# Mutating a minibinder against a C_GCAxxG_C_C family protein

The target was a C_GCAxxG_C_C family protein from Verrucomicrobiota, or possibly one domain of it.

Target sequence: MNKVEMAVASFRKPYSCAQTVYAAFAPIDAQKLDLMQQNSGGRAPEGACGALYAAMCLVPQNAEQIKKEFAERAGDFRCTEIKRNHKTPCEDCVRIASELVNKYSK

Starting minibinder sequence: MDYEEFKERVYRRIREKYPDKASNPKYQQAIDDYLEIGFDGGEMSEPLKEDFVEMMGKLDPESAKEMSRVVFREFERAMRELNQ

A model of the two together, with the target as the first chain:
Amino acid sequence: MNKVEMAVASFRKPYSCAQTVYAAFAPIDAQKLDLMQQNSGGRAPEGACGALYAAMCLVPQNAEQIKKEFAERAGDFRCTEIKRNHKTPCEDCVRIASELVNKYSK
Amino acid sequence: MDYEEFKERVYRRIREKYPDKASNPKYQQAIDDYLEIGFDGGEMSEPLKEDFVEMMGKLDPESAKEMSRVVFREFERAMRELNQ
Repeated sequence: MNKVEMAVASFRKPYSCAQTVYAAFAPIDAQKLDLMQQNSGGRAPEGACGALYAAMCLVPQNAEQIKKEFAERAGDFRCTEIKRNHKTPCEDCVRIASELVNKYSK
Repeated sequence: MDYEEFKERVYRRIREKYPDKASNPKYQQAIDDYLEIGFDGGEMSEPLKEDFVEMMGKLDPESAKEMSRVVFREFERAMRELNQ
């Protein structure tokens, strides 16, 4: 199972979107789990999607490009705007963010 | 925690109080979207609640605040019950 498939499979079983993306690509401990949780549910800076937040944390050297491409694919980078105007499900946001980590961490 | 069980608990109370709105696809879409965001964070932040009230107001300005308050209360109740 590739890392994108692992992230999608673990979403809500038991992880939040940010925890899910982060854990698929890096070791995760209690501090990282808590940090990702704090940035889930629209609470990341600027209201960003938690999955996007995790991706930007994982590949900080390409964070702005990841954010740009995420917004293009999900419709916006903010949780409420994604839901309000673009109707992208959270599972798809997890998939998009994970694919971008994969793309830009090479 | 199981998101589908959480969602059913919230909807049970909403259906009792707002049966027509709870079965209306526009209301279902709005409620489902915001329950998903809030569940992921474990709570609904104040900015998220404000945004939800605005969205509900676009559907029915007269019921928006009261119905939103019910949704928030049932969200919190369901989270408490399922985290025990």

Every structure and every effect on binding described here was predicted by computer, not measured.

## 1. Binder positions 36 and 37

The variant with p.Glu36Ile and p.Ile37Tyr, both in helix 3, ranked worse than its parent, the starting design. Binder Glu36 had formed salt bridges with target Arg12 and Lys83, while binder Ile37 had rested against target Gly41, Cys79, Thr80 and Lys83. The variant could not be placed reliably on the target. Isoleucine cannot form salt bridges and tyrosine needs extra room, so either mutation might have been responsible.

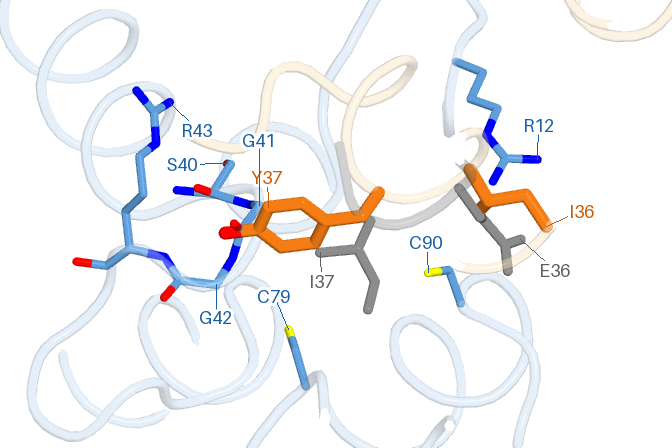
Binder p.Glu36Ile and p.Ile37Tyr are laid onto the parent's pose near target Arg12, Gly41 and Cys79, with old side chains gray, new ones orange and target residues blue. In every panel, a dashed line is a polar contact in that particular model; a bond that most other predictions lack is treated as absent in the text.

## 2. Binder positions 41, 43 and 54

Combining p.Gly41Ala, p.Glu43Asp and p.Glu54Gln was inferior by the score. Binder Gly41, at the end of helix 3, had made backbone hydrogen bonds to target Gln37 and Arg43. In the following loop, binder Glu43 had paired with that same arginine, whereas Glu54 in helix 4 had no stable contact. No dependable pose emerged. The shorter aspartate may have reached the arginine less easily, but the mutations could not be separated.

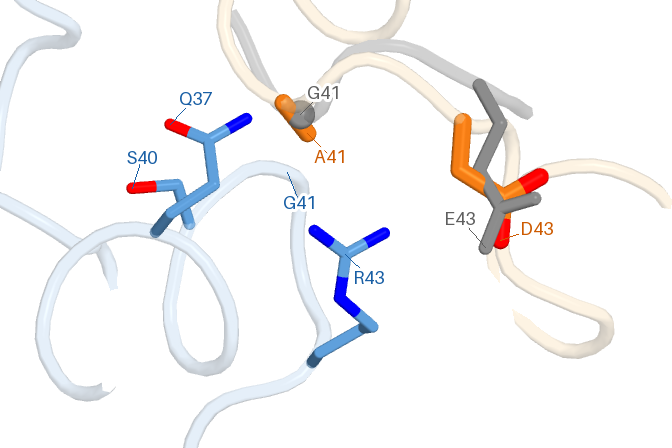
Binder p.Gly41Ala and p.Glu43Asp are shown with target Gln37, Ser40, Gly41 and Arg43.

## 3. Binder positions 33, 36 and 37

With p.Asp33Lys, p.Glu36Leu and p.Ile37Lys in helix 3, the design ranked worse. Binder Asp33 had formed a salt bridge with target Lys87, complementing those from binder Glu36. The variant removed both acids and brought lysines toward an already positive surface. Charge repulsion was a plausible cause, although the predicted placement was too uncertain to show it.

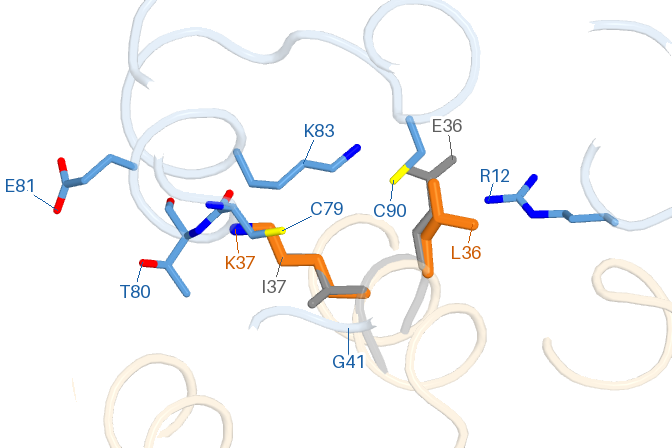
Binder p.Ile37Lys and p.Glu36Leu are overlaid on the parent's pose beside target Arg12, Cys79, Thr80 and Lys83.

## 4. Binder position 37

On its own, p.Ile37Arg left the ranking about level, and the starting design remained the parent. The arginine kept isoleucine's packing against target Gly41 and Lys83, gave up Cys79 and hydrogen-bonded to Thr80. Nearby, binder Asp33 switched its salt bridge from target Lys87 to Lys83, and binder Asp40 gained one with target Arg12 while losing a hydrogen bond to the Cys17 backbone. The position evidently tolerated a positive charge, perhaps because arginine's hydrocarbon stem could still pack.

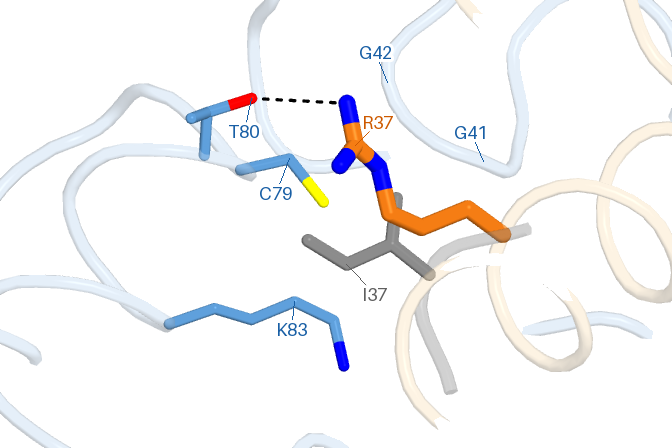
Binder p.Ile37Arg is shown among target Gly41, Cys79, Thr80 and Lys83.

## 5. Binder positions 40 and 58

The pair p.Asp40Leu and p.Lys58Arg ranked worse. Binder Asp40, in helix 3, had lain against target Ser16 and Cys17 and hydrogen-bonded to the backbone of target Cys17 and Gly41. A leucine side chain cannot satisfy such backbone groups. In helix 4, binder Lys58 had sat near the like-charged target Arg84, and arginine kept that charge. The complex was unresolved, but losing the aspartate seemed the likelier cause.

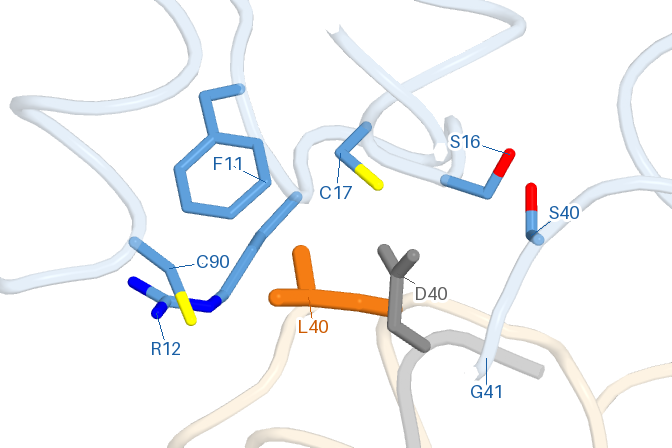
Binder p.Asp40Leu is shown with target Arg12, Ser16, Cys17 and Gly41.

## 6. Binder positions 33 and 54

An inferior score followed p.Asp33Leu with p.Glu54Ala. Binder Asp33 had touched target Lys83 and paired with Lys87, while binder Glu54 had no lasting partner. The variant found no trustworthy position on the target. Removing these acids may have reduced attraction to the basic surface, though neither was changed alone.

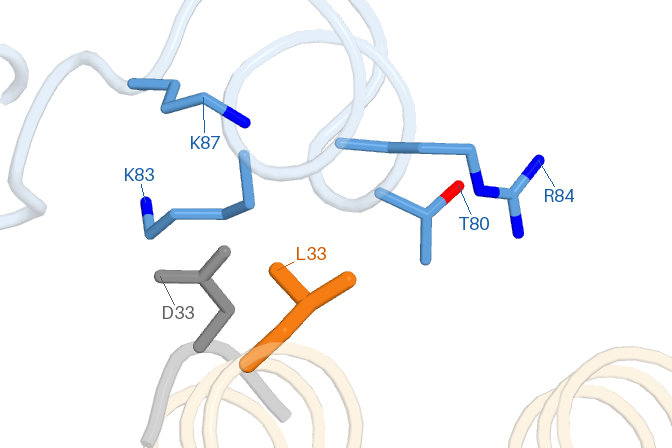
Binder p.Asp33Leu is shown near target Thr80, Lys83, Arg84 and Lys87.

## 7. Binder positions 3, 29 and 48

The variant carrying p.Tyr3Asp, p.Gln29Gly and p.Leu48Met ranked worse. Binder Tyr3, in helix 1, had lain against target Arg12. Binder Gln29 in helix 3 and Leu48 in helix 4 had only brushed target Lys87 and Thr80, respectively. Aspartate removed a broad ring that could support the arginine, and glycine tends to loosen helices. With the pose uncertain, both explanations remained possible.

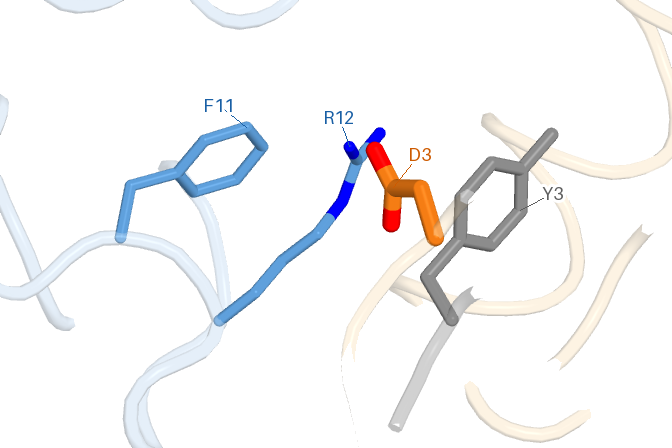
Binder p.Tyr3Asp is laid onto the parent's pose next to target Phe11 and Arg12.

## 8. Binder positions 41 and 48

Together, p.Gly41Ala and p.Leu48Glu ranked better, and this variant became the parent. Binder Ala41 packed against target Arg43 in place of glycine's backbone hydrogen bonds, and binder Glu48 formed a salt bridge with that arginine. A methyl group and a carboxylate plausibly suited its stem and charged tip, but neither mutation could be credited alone, and the alanine had also appeared in the lower-ranked variant 2.

Elsewhere, binder Asp2 met target Lys13, binder Tyr3 gained a backbone hydrogen bond with target Arg12, and binder Phe39 reached target Pro14. Binder Asp33 lost its contacts with target Lys83 and Lys87, so its salt bridge appeared dispensable in this arrangement.

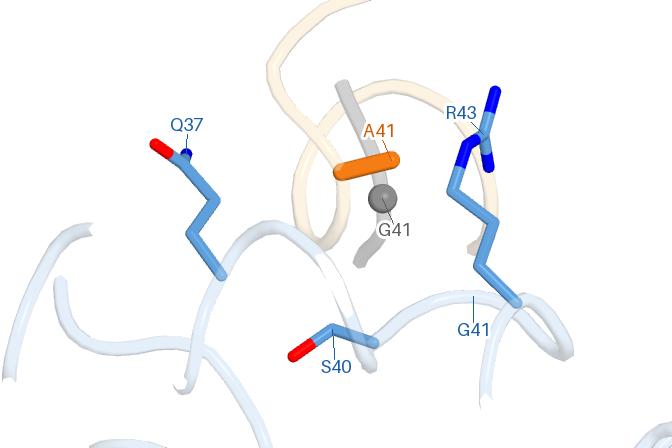
Binder p.Gly41Ala is shown with target Gln37, Ser40, Gly41 and Arg43.

## 9. Binder positions 36, 41 and 42

Adding p.Glu36Tyr, p.Ala41Asp and p.Gly42Leu made the design far inferior by the score. Tyrosine could not reproduce binder Glu36's salt bridges with target Arg12 and Lys83. Aspartate put a charge where binder Ala41 had packed on target Arg43, and leucine replaced a flexible loop glycine that had skimmed target Gln37. Any of these could have contributed, and no credible complex was predicted.

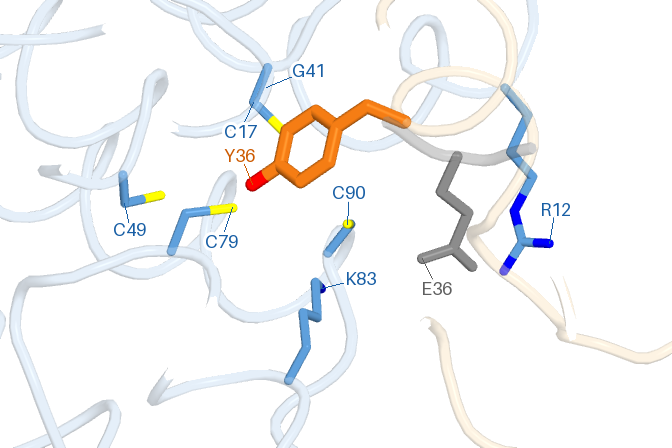
Binder p.Glu36Tyr is shown among target Arg12, Cys17, Lys83 and Cys90.

## 10. Binder position 1

The single mutation p.Met1Asn ranked far worse. Binder Met1, at the chain's tip, had only grazed target Pro14, yet with the shorter, polar asparagine the binder had no well-defined placement. So faint a contact did not explain so large a drop.

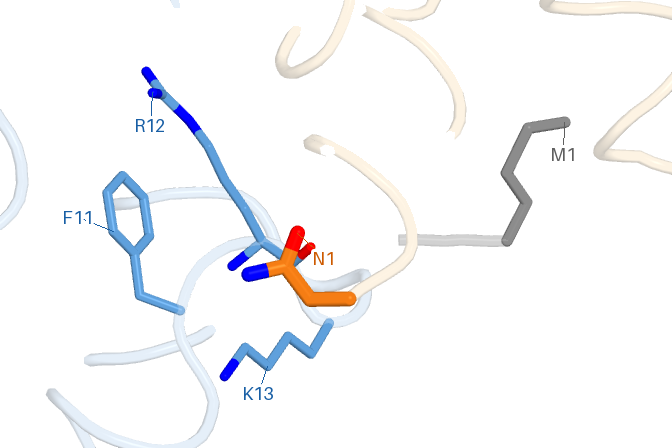
Binder p.Met1Asn is overlaid on the parent's pose near target Phe11, Arg12 and Lys13.

## 11. Binder positions 36 and 43

Replacing glutamates through p.Glu36Tyr and p.Glu43Ile gave a far inferior score. In this parent, binder Glu43 made only marginal contact with target Arg43, whereas binder Glu36 still bridged target Arg12 and Lys83. The pose was unreliable. Every variant lacking Glu36 had ranked lower, which suggested that this acid mattered, although it was always changed alongside other residues.

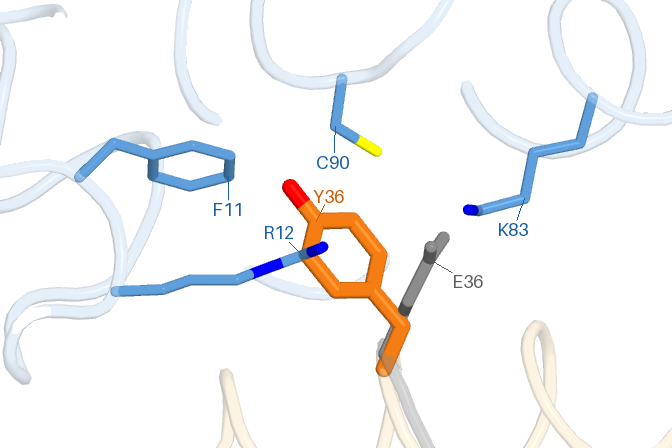
Binder p.Glu36Tyr is laid onto the parent's pose beside target Phe11, Arg12, Lys83 and Cys90.

## 12. Binder positions 37 and 41

With p.Ile37Leu and p.Ala41Asn, the variant ranked far worse. Binder Ile37 had been only lightly touching target Gly41, Arg43 and Lys83, while binder Ala41 had packed on that arginine. No convincing placement was found. As in variant 9, a larger polar group at binder position 41 may have fitted poorly, though the leucine could also have contributed.

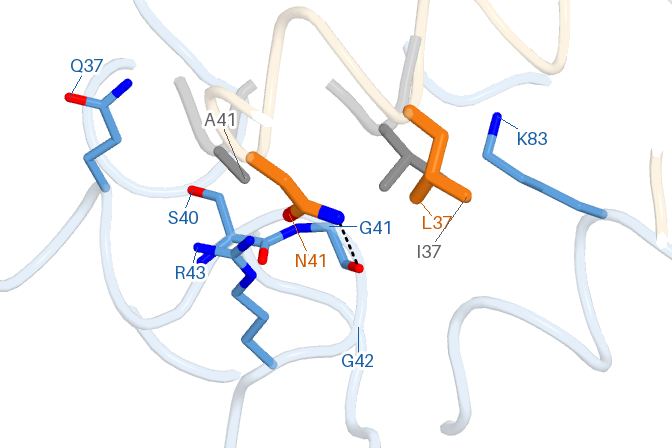
Binder p.Ala41Asn and p.Ile37Leu are shown with target Gln37, Gly41, Arg43 and Lys83.

## 13. Binder position 43

By itself, p.Glu43Tyr was far superior by the score and was carried forward. Where the loop glutamate had hardly reached target Arg43, binder Tyr43 packed against it and hydrogen-bonded to it, including through the backbone. Binder Ile37 also settled against target Lys83, while binder Phe39 left target Pro14. Tyrosine offers arginine both a flat aromatic face and a polar hydroxyl, which probably served better here than a poorly placed negative charge.

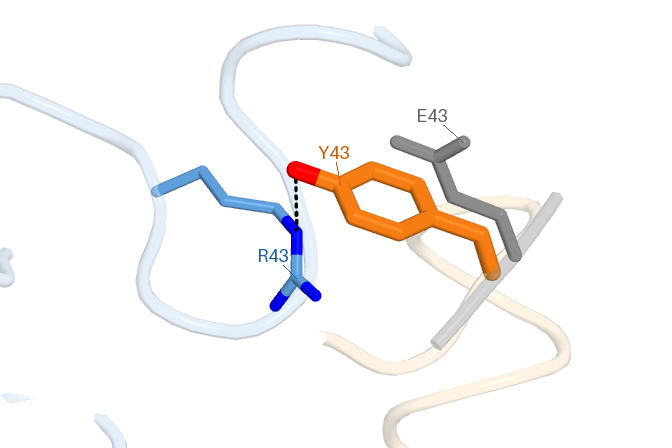
Binder p.Glu43Tyr is shown with target Arg43.

## 14. Binder positions 10, 39 and 81

The combination of p.Val10Ile, p.Phe39Tyr and p.Glu81Leu ranked far worse than the new parent. Binder Phe39, in helix 3, had packed against target Arg12, and tyrosine added only a hydroxyl to its ring. Neither Val10 in binder helix 1 nor Glu81 in binder helix 5 had held a stable target contact. The variant's position was indeterminate, and the old contacts gave no clear reason.

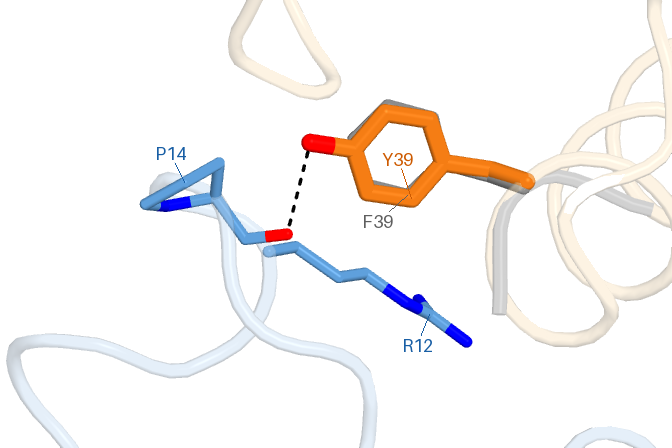
Binder p.Phe39Tyr is shown near target Arg12 and Pro14.

## 15. Binder positions 10, 37 and 39

A superior score came from p.Val10Ile, p.Ile37Met and p.Phe39Tyr, and all were kept in the next parent. Binder Met37 retained packing on target Gly41 and Lys83 and extended it to Cys79, plausibly because methionine is long and flexible. Binder Tyr39 lay against target Arg12 as phenylalanine had, and binder Ile10 made no regular contact. Binder Asp33 regained target Lys83, while binder Gln29 lost a contact with target His86. The gain could not be assigned to one mutation, but the overlap with variant 14 cast suspicion on p.Glu81Leu for that earlier drop.

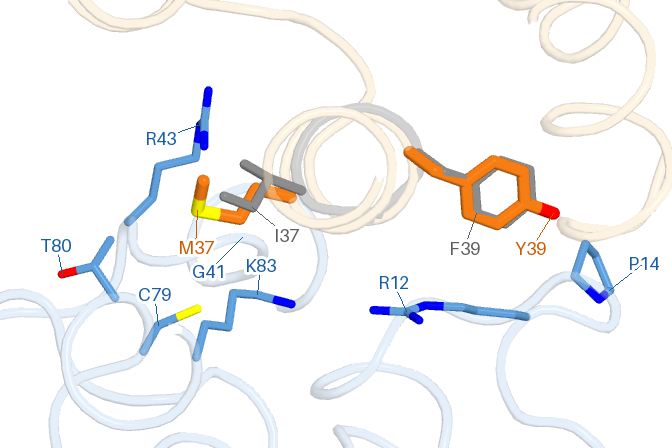
Binder p.Ile37Met and p.Phe39Tyr are shown with target Arg12, Pro14, Gly41, Cys79 and Lys83.

## 16. Binder position 81

Tested alone, p.Glu81Leu ranked far worse. Neither residue at this helix 5 position held a target contact. Nevertheless, binder Tyr43 lost its packing and hydrogen bonds with target Arg43. New hydrogen bonds, from binder Tyr39 to the target Pro14 backbone and from the binder Ala41 backbone to target Arg43, apparently did not compensate. The effect seemed indirect, perhaps acting through the binder's fold or overall charge, and it supported the suspicion about variant 14.

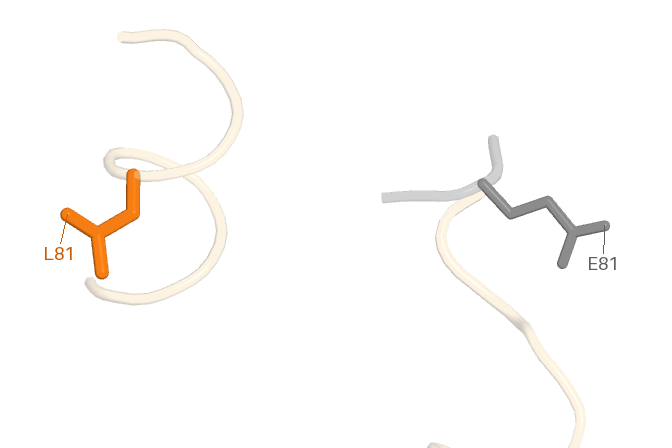
Binder p.Glu81Leu is shown with the parent binder laid onto the new pose, with no target residue close enough to be drawn.

## 17. Binder positions 29 and 43

The variant with p.Gln29Lys and p.Tyr43Leu was inferior by the score. Binder Gln29 had only skirted target Lys87, and the new lysine hydrogen-bonded to the backbone of target Lys83. Binder Leu43, however, scarcely reached target Arg43 and lacked tyrosine's hydrogen bonds. That loss probably outweighed the new bond, suggesting that hydrophobic bulk alone was insufficient at this loop position.

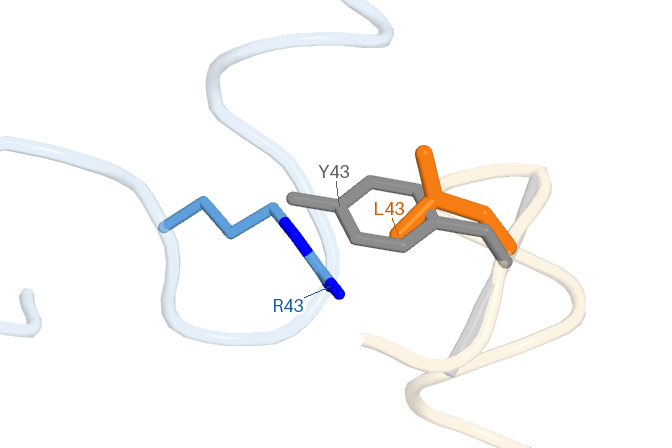
Binder p.Tyr43Leu is shown with target Arg43.

## 18. Binder positions 39 and 43

Exchanging tyrosines through p.Tyr39Met and p.Tyr43Arg ranked far worse. Binder Tyr39 had supported target Arg12, and binder Tyr43 had engaged target Arg43. Both rings were lost, and the new arginine could have repelled the target's own. No firm pose was available to distinguish these explanations.

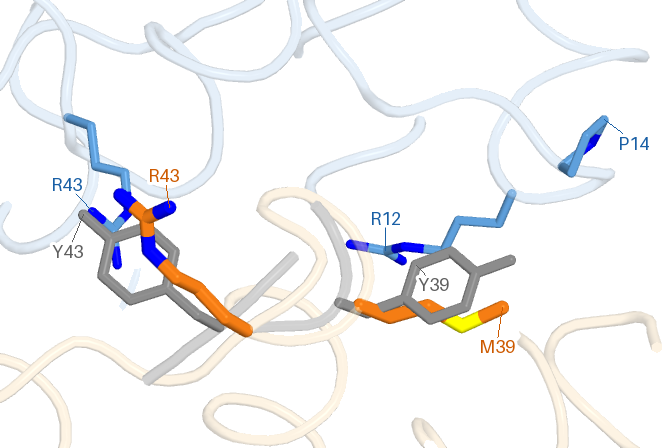
Binder p.Tyr43Arg and p.Tyr39Met are shown with target Arg12, Pro14 and Arg43.

## What the predictions favored

Variant 15 was the best design overall, ranking far better than the start with a confidently predicted interface. It carried p.Val10Ile, p.Ile37Met, p.Phe39Tyr, p.Gly41Ala, p.Glu43Tyr and p.Leu48Glu.

Final minibinder sequence: MDYEEFKERIYRRIREKYPDKASNPKYQQAIDDYLEMGYDAGYMSEPEKEDFVEMMGKLDPESAKEMSRVVFREFERAMRELNQ

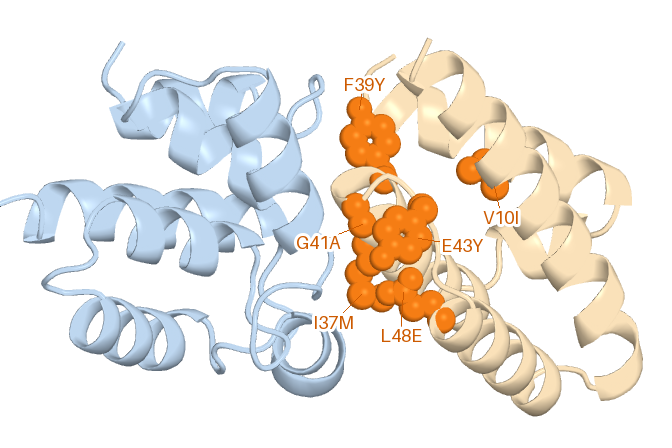
The final complex is shown with the target pale blue, the binder pale orange and side chains that differ from the start as orange spheres.

The predictions favored surrounding the target's loop arginines with both packing surfaces and acids. Target Arg12 was met by aromatic rings at binder positions 3 and 39 and by salt bridges from binder Glu36 and Asp40. Target Arg43 was met by a small alanine at binder position 41, a glutamate at 48 and a tyrosine at 43, the only mutation shown to improve the ranking alone. On the helical patch around target Cys79 and Lys83, a flexible methionine packed at binder position 37, while binder Asp33 and Glu36 engaged the lysine.

The rankings argued against removing the acids at binder positions 33, 36 and 40, putting larger polar residues at 41, or replacing the rings at 3, 39 and 43, although that evidence came from combined mutations. They also favored keeping binder Met1 and Glu81, where single mutations sharply lowered predicted binding despite little or no contact with the target.